Designing a minibinder against a DUF2203 domain-containing protein

The target was a DUF2203 domain-containing protein from a Halobacteriovoraceae bacterium.

Target sequence: MSNEAEVKTLNIFKIDENRSFTESEAYNLVNMLHIVTTKAKNKINSYSGQTQFHSRNPKEAEIYQAKLNEEIQKWSEKTRRLGAIPLSLYKVKIMAKEGGFFTWEFPSSELEWRP

Starting binder sequence: SKKEILKIIKKELEEKYKFLKKMLKKLEKGEELSEDEEDKALEDTAIVFVPYSSKEVTKKLKEQFKKGRVSLKTFVKEAIKILEKELKKIEKKL

The two are predicted to dock like this:
């Protein structure tokens, strides 16, 4: 067994934004990102609604705006830890092993490849 | 050495396996995971699932997502299956 095979095995214990993915791996990653993003979207929608509910109470609205911003930051951080790169809220790029990158936007089940 | 590398890999996979089995028990009971537990389960599952899930399982899960039938529990179960298979392979090499 070559040293290259052993190094590749060790690398499966680490995912970050510097990693590239095959198309199959990117679809696996998108399936995971659906869960992360669905949960984030539910919280963001809830805090956005609370902000509007408290529109005549600026101090309460400000609290929920801060929570909204925090959830956006959390989604971005979780997305990066899983190996995707946020382009905007609910949209990411995923570096491709074969060159270029994939883009994905929630709630799509499809990737788009770009050179 | 190769055997020392395999022992490190085995230890890392066993830690993920034990943790994910514990999380699966909580998820099967309908218990909520803490934020830290959920984050760790997502990361451990992704490390295992993303490189090792077959195209057939990936396609099946994609279709189940369209129907709203996929959850963290679903991915934890698949990661555990992969871990059991990989741990058996490592034991044969040791």
């Amino acid at each position: 067994m070559s040293n290259e095979a052993e190094v590749k095995t060790l690398n499966i214990f680490k995912i970050d934004e510097n990693r590239s993915f095959t198309e199959s791996e990117a679809y696996n990653l998108v399936n995971m990102l659906h869960i992360v993003t669905t949960k984030a979207k539910n919280k963001i929608n809830s805090y956005s609604g609370q902000t509007q509910f408290h529109s005549r109470n600026p101090k309460e609205a400000e609290i929920y705006q801060a929570k909204l911003n925090e959830e956006i930051q959390k989604w971005s951080e979780k997305t990066r830890r899983l190996g995707a790169i946020p382009l905007s809220l609910y949209k990411v790029k995923i570096m491709a092993k074969e060159g270029g990158f994939f883009t994905w936007e929630f709630p799509s089940s499809e990737l788009e490849w770009r050179p | 050495s190769k055997k020392e590398i395999l022992k490190i890999i085995k230890k890392e996979l066993e830690e993920k396996y034990k943790f994910l089995k514990k999380m699966l028990k909580k998820l099967e009971k309908g218990e909520e995971l803490s934020e830290d537990e959920e984050d760790k389960a997502l990361e451990d599952t992704a490390i295992v699932f993303v490189p090792y899930s077959s195209k057939e399982v990936t396609k099946k899960l994609k279709e189940q997502f369209k129907k709203g039938r996929v959850s963290l529990k679903t991915f934890v179960k698949e990661a555990i299956k992969i871990l059991e298979k990989e741990l058996k392979k490592i034991e044969k090499k040791l």

Every structure and every change in binding described here was computed by a model, and none was measured.

Round 1. Consider V50A together with R69E. Predicted affinity fell far below that of the starting design, which remained the current lead. Val50, in the binder's second helix, had nestled against target Phe21, Glu25, Asn28 and Leu29, with a backbone hydrogen bond to Asn28. Binder Arg69, in a loop, had no consistent partner. The variant could not be placed reliably on the target. Loss of the valine's nonpolar bulk was the likelier cause, though this pair alone could not establish it.

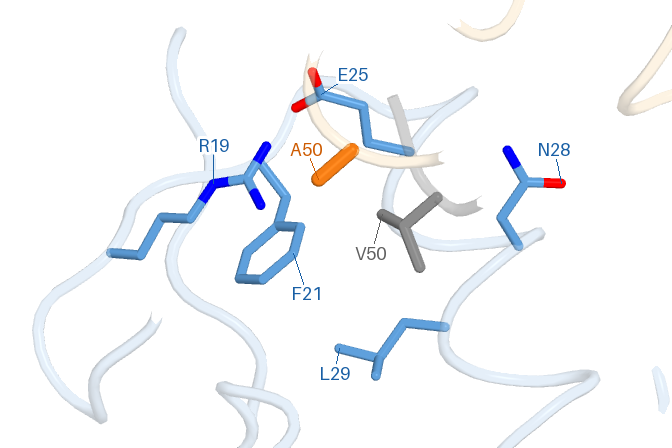
V50A near target Phe21, Glu25, Asn28 and Leu29, with the old side chain gray, the new one orange and target residues blue. Only one of the repeated predictions is pictured each time, with dashes for its possible hydrogen bonds; the text goes by what most predictions agree on, which may be fewer bonds.

Round 2. Following V50A alone, predicted binding was again greatly reduced, and the lead was kept. No dependable bound structure emerged, so shortening this one side chain was enough to do the damage. Alanine lacks valine's two branching methyl groups, and probably left the hydrophobic patch at target Phe21 and Leu29 poorly covered.

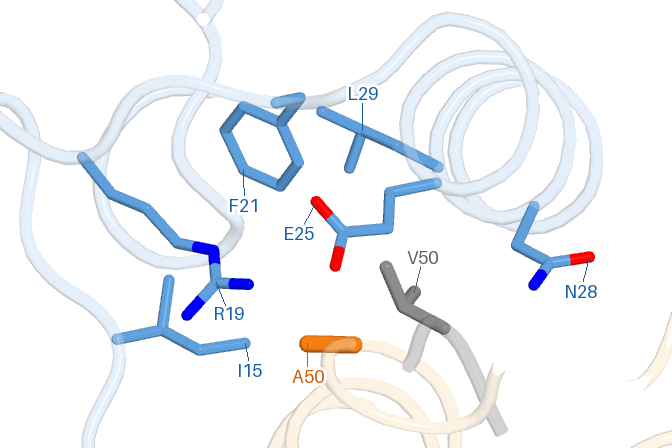
V50A among target Ile15, Phe21, Glu25, Asn28 and Leu29.

Round 3. With F65Y, the binder was predicted to grip the target far worse, and the replacement was dropped. Phe65, in the binder's third helix, had rested against target Asn31 and His34, whereas the tyrosine variant had no well-defined placement. Tyrosine adds only a hydroxyl, so the site may have lacked room or a hydrogen-bonding partner for a polar group at the ring's tip.

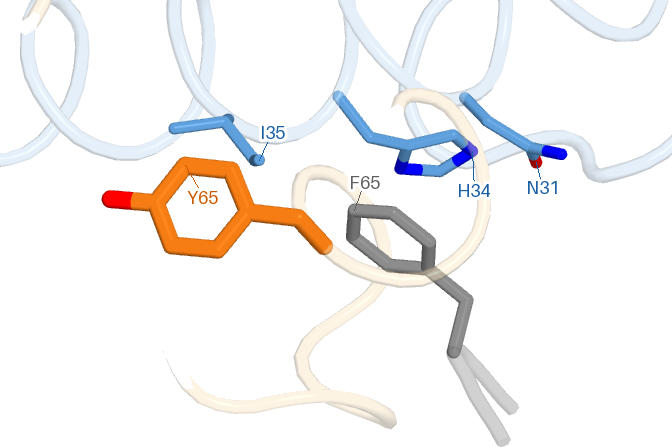
F65Y, overlaid on the lead's pose, beside target Asn31, His34 and Ile35.

Round 4. The next entry, V50L, was a predicted regression from the current lead and was set aside, although it cost less than alanine had. Leucine only grazed target Phe21, Glu25, Asn28 and Leu82, and the backbone hydrogen bond disappeared. Elsewhere, binder Glu35 gained a salt bridge to target Lys78, but binder Thr45 lost target Met32. Leucine is longer than valine and branches farther from the backbone, which suggested that shape mattered here as well as hydrophobicity.

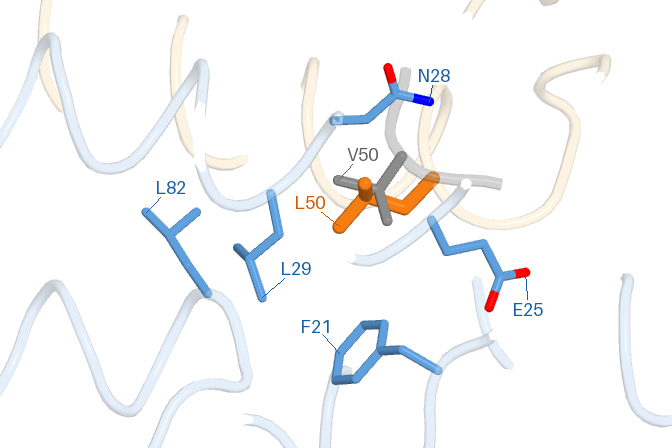
V50L with target Phe21, Glu25, Asn28, Leu29 and Leu82.

Round 5. Put simply, K62Q with F75Y made the binder stick far less tightly in the prediction, and neither was retained. Binder Lys62, in the third helix, had touched target Tyr27 and Ser109 and formed a salt bridge with Glu110. Binder Phe75, in the fourth, had lain against target Asn31, Met32 and Ile35. The variant's position was uncertain. Either the lost charge or a hydroxyl brought to a largely nonpolar surface could have been responsible.

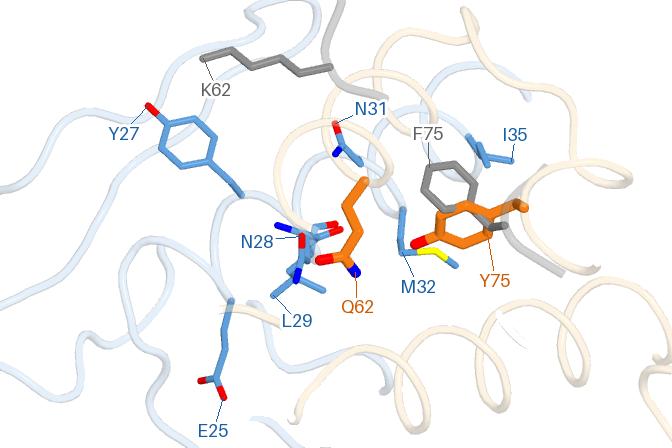
K62Q and F75Y, overlaid on the lead's pose, with target Tyr27, Asn31, Met32 and Ile35.

Round 6. With E38R, the modelled association deteriorated sharply, so the lead stood. Glu38, in the binder's second helix, had lain along target Lys39 and formed a salt bridge with it. Arginine put a positive charge opposite another positive charge, and repulsion plausibly explained why no convincing complex was found.

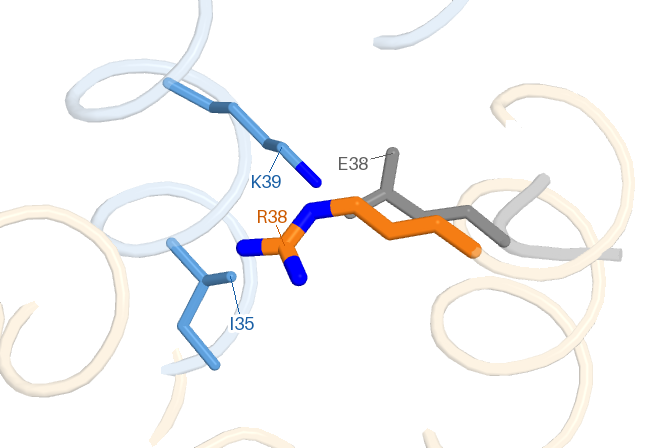
E38R, overlaid on the lead's pose, near target Ile35 and Lys39.

Round 7. Consider V50G with E78Q. Predicted affinity was greatly lowered, no trustworthy pose was obtained, and both were discarded. Glu78, in the binder's fourth helix, had made no lasting contact. Glycine at binder position 50 removed the side chain that had covered target Phe21 and Leu29, and it also tends to destabilize helices. The result agreed with the alanine variant, although a contribution from E78Q could not be excluded.

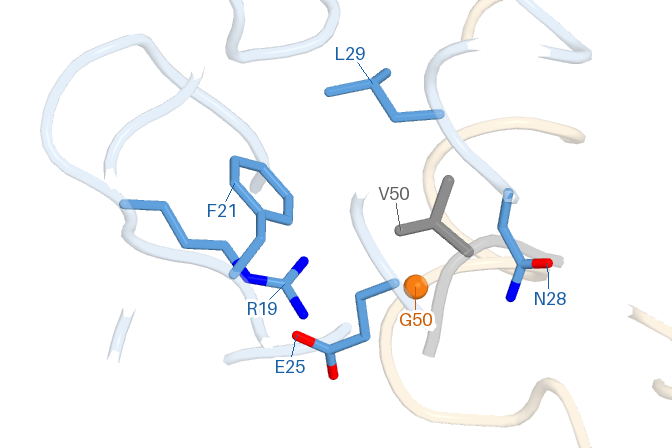
V50G, overlaid on the lead's pose, with target Phe21, Glu25, Asn28 and Leu29.

Round 8. Following K16R and A46H, predicted binding was much weaker, and the starting design stayed in front. Lys16, in the binder's first helix, had no regular partner, while Ala46, in the second, sat just within reach of target Ile15, Met32 and Leu82. The variant did not settle into a reliable pose. A bulky, polar histidine may have crowded that hydrophobic space, but it was not tested alone.

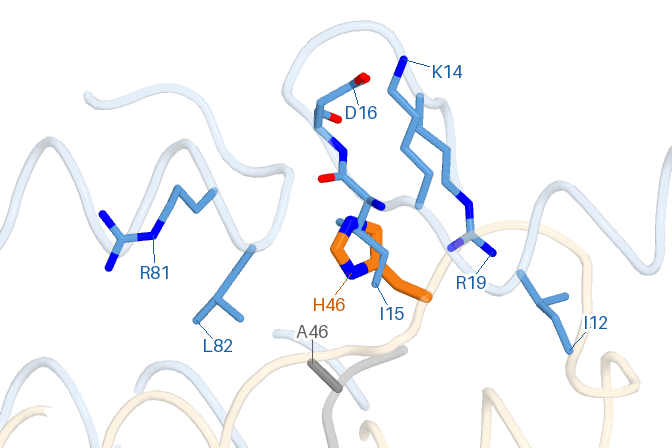
A46H, overlaid on the lead's pose, near target Ile12, Ile15, Arg81 and Leu82.

Round 9. With P51A and V70P, the binder was predicted to grip the target far better, and this design became the current lead. Pro51, in the binder's second helix, had skimmed target Ile12, Arg19 and Glu25, whereas alanine made no persistent contact. In the binder's loop, Val70 had lacked a partner and Pro70 lightly touched target Ile35. Farther away, binder Ile8 gained target Glu6 and Leu10, and binder Glu12 also reached Leu10. Binder Val50 lost its contacts with target Asn28, and binder Leu42 left target Val36.

The slight contacts at the replaced positions did not explain so large a gain. Removing a proline from a helix and adding one to a loop may have favored a better-fitting backbone, but neither replacement could be credited separately.

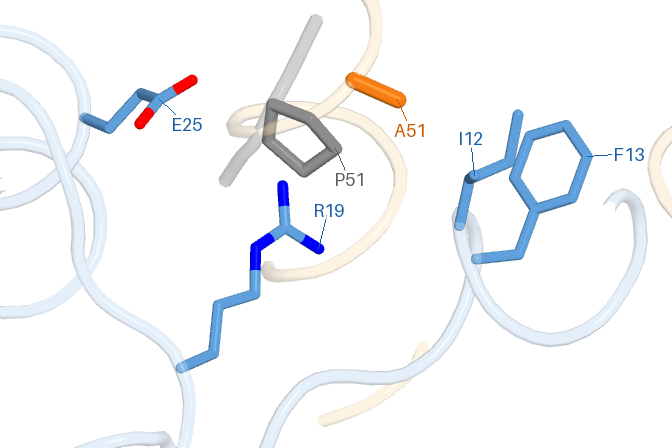
P51A near target Ile12, Phe13, Arg19 and Glu25.

Round 10. The entry F75I was a predicted improvement on the current lead and was carried forward. Isoleucine kept the phenylalanine's contacts with target Met32 and Ile35 but gave up Asn31. Binder Pro70 now met target Asn31 and His34, and binder Phe49 formed a backbone hydrogen bond to target Asn28. The losses included the salt bridge from binder Lys62 to target Glu110 and the contact of binder Phe65 with target Asn31. A smaller aliphatic side chain apparently suited the nonpolar patch and may have let the neighboring loop move closer.

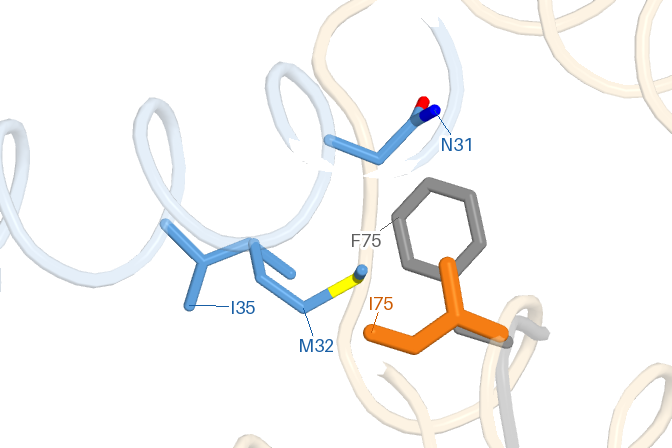
F75I against target Asn31, Met32 and Ile35.

Round 11. Put simply, E12R left the binder predicted to stick much as before, and it was not adopted. In the binder's first helix, both glutamate and arginine leaned on target Leu10 and Phe13. These nonpolar partners probably touched the hydrocarbon part of either side chain, making the terminal charge unimportant.

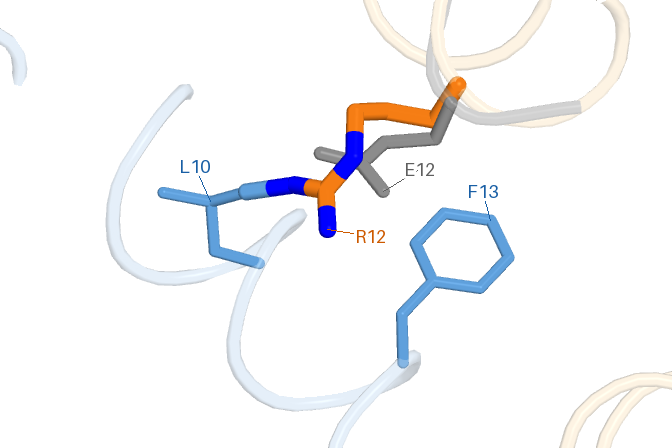
E12R beside target Leu10 and Phe13.

Round 12. With L61F, the modelled association seemed to hold, and the lead was unchanged. Leu61, in the binder's third helix, had only brushed target Asn28 and Asn31, while phenylalanine made fuller contact with Asn31. The salt bridge from binder Lys62 to target Glu110 returned, but binder Phe49 lost its hydrogen bond and binder Pro70 drew away from target His34 and Ile35. The gains and losses appeared to cancel.

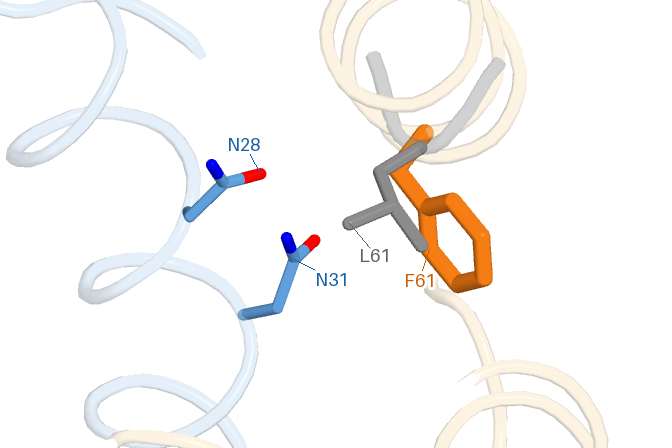
L61F next to target Asn28 and Asn31.

Round 13. Consider T58M. Predicted affinity was neither appreciably raised nor lowered, so threonine stayed. Thr58, in the binder's third helix, had hydrogen-bonded to target Ser24 and Asn28. Methionine instead lay across both and reached Tyr27. Binder Lys62 again paired with target Glu110, and binder Phe49 again lost its hydrogen bond. Broader surface contact seemed to compensate for the missing polar interactions.

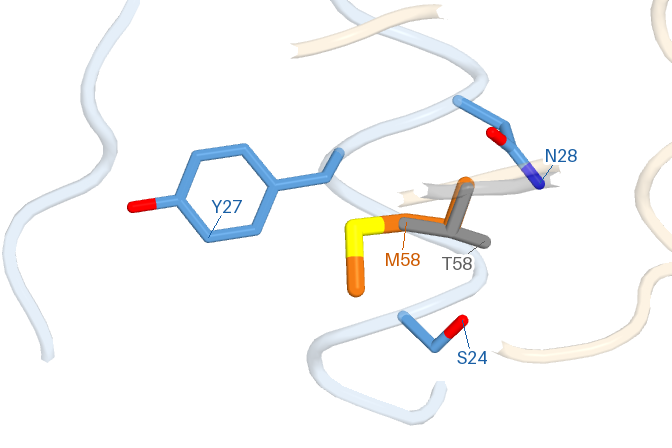
T58M with target Ser24, Tyr27 and Asn28.

Round 14. Following E12M and E38Y, predicted binding was essentially unaltered, and neither was taken up. Binder Met12 kept target Phe13 but lost Leu10, and several nearby contacts of the first helix slipped. Binder Tyr38 gave up the salt bridge to target Lys39 while lying against that lysine and target Ile35. The salt bridge was therefore dispensable in this setting, which suggested that the trouble in round 6 came more from adding a positive charge than from removing a negative one.

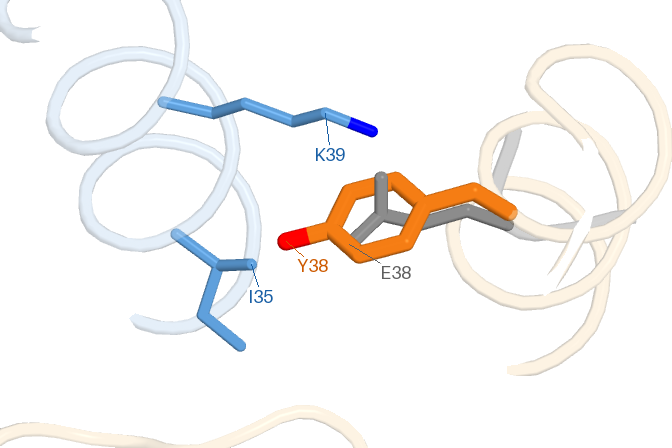
E38Y beside target Ile35 and Lys39.

Round 15. With F65Q and S71F, the binder was predicted to grip the target worse, and the lead was retained. Binder Phe65 had been touching target His34 and Ser109. Glutamine kept His34 and hydrogen-bonded to it, but lost Ser109. In the binder's loop, Ser71 had scarcely reached target Ile35, whereas phenylalanine covered Ile35 and Asn31. Meanwhile binder Pro70 lost target Asn31, and binder Phe49 lost its hydrogen bond. Together with round 3, this hinted that position 65 preferred a nonpolar ring, although Phe71 might equally have disturbed the loop.

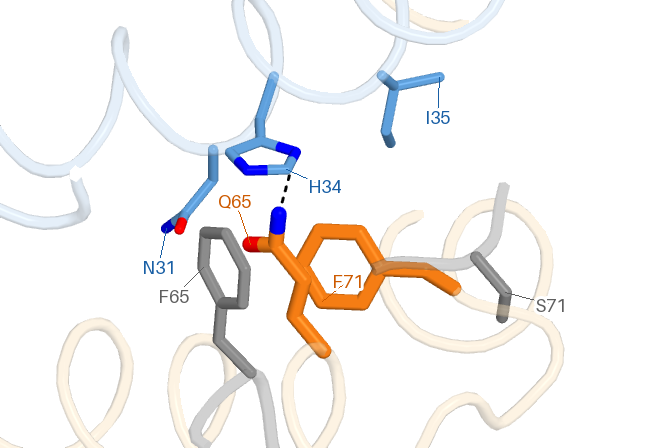
F65Q and S71F, with the earlier binder overlaid on the new pose, near target Asn31, His34 and Ile35.

Round 16. The entry E12M with A51L brought no real predicted change from the current lead and was not kept. Binder Met12 touched target Leu10 and Phe13, as glutamate had. Binder Ala51 had been marginally in contact with target Ile12, and leucine engaged both Ile12 and Phe13, while binder Ile8 lost target Leu10. The added hydrophobic contact brought no evident net benefit.

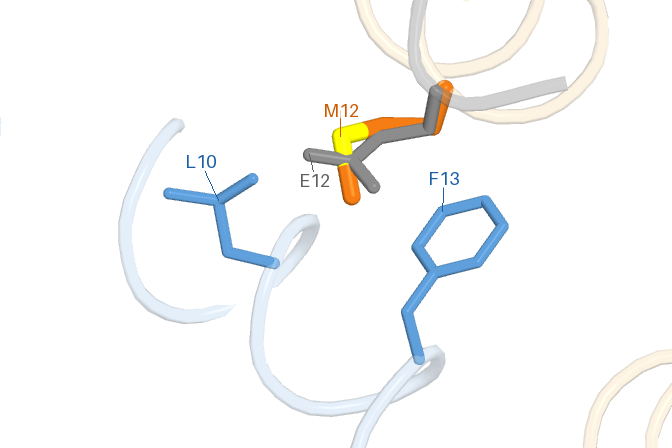
E12M near target Leu10 and Phe13.

Round 17. Put simply, S54D left the binder expected to stick about as tightly as before, so serine remained. Ser54, in a binder loop, had just grazed target Ser24, and aspartate had no stable partner. Binder Phe65 picked up target Ser108. This peripheral position probably tolerated a charge because it faced mostly solvent.

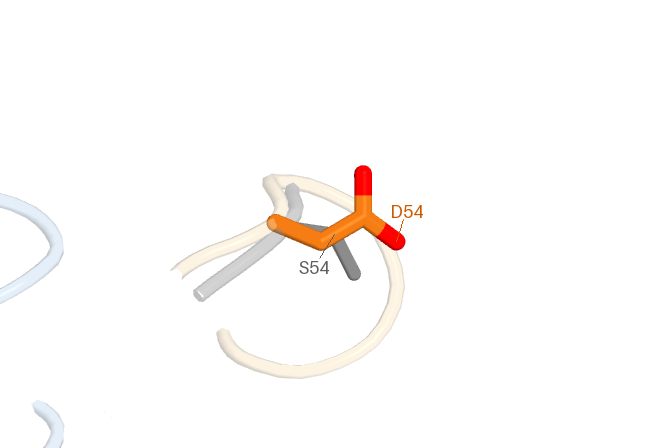
S54D, with no target residue close enough to be drawn.

The best design overall was the lead from round 10, carrying P51A, V70P and F75I. Its predicted binding was far better than that of the starting design, and its interface was modelled with confidence.

Final binder sequence: SKKEILKIIKKELEEKYKFLKKMLKKLEKGEELSEDEEDKALEDTAIVFVAYSSKEVTKKLKEQFKKGRPSLKTIVKEAIKILEKELKKIEKKL

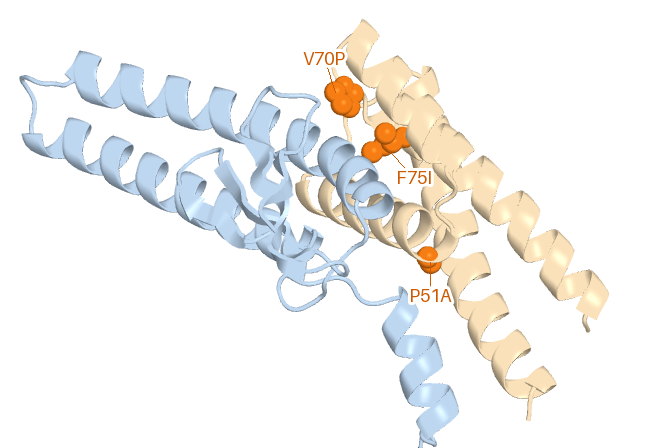
The final complex, with the target pale blue, the binder pale orange and the side chains that differ from the start as orange spheres.

The predictions favored a binder that covered the target's nonpolar patches with closely fitted side chains. The clearest case was valine at binder position 50, against target Ile15, Phe21, Glu25 and Leu29, where both smaller and longer residues fared worse. Target Met32 and Ile35 suited isoleucine at binder position 75 better than phenylalanine, and phenylalanine was the best residue tried at binder position 65, beside target His34. Ala51 and Pro70 in the binder were favored as a pair. The final model also had binder Leu42, Ala46 and Phe49 on target Met32, and the first helix along target Leu10 and Phe13.

On the polar side, binder Glu35, Glu38, Asp39 and Glu43 faced the target's basic Lys39, Lys74, Lys78 and Arg81, although only position 38 was varied. Binder positions 12, 54, 58 and 61 tolerated the alternatives tried, with no predicted gain. The predictions argued against resizing binder Val50, placing a positive charge opposite target Lys39, or adding a hydroxyl to binder Phe65. Less certainly, since they were tried only in pairs, they also disfavored histidine at binder position 46 and tyrosine at position 75.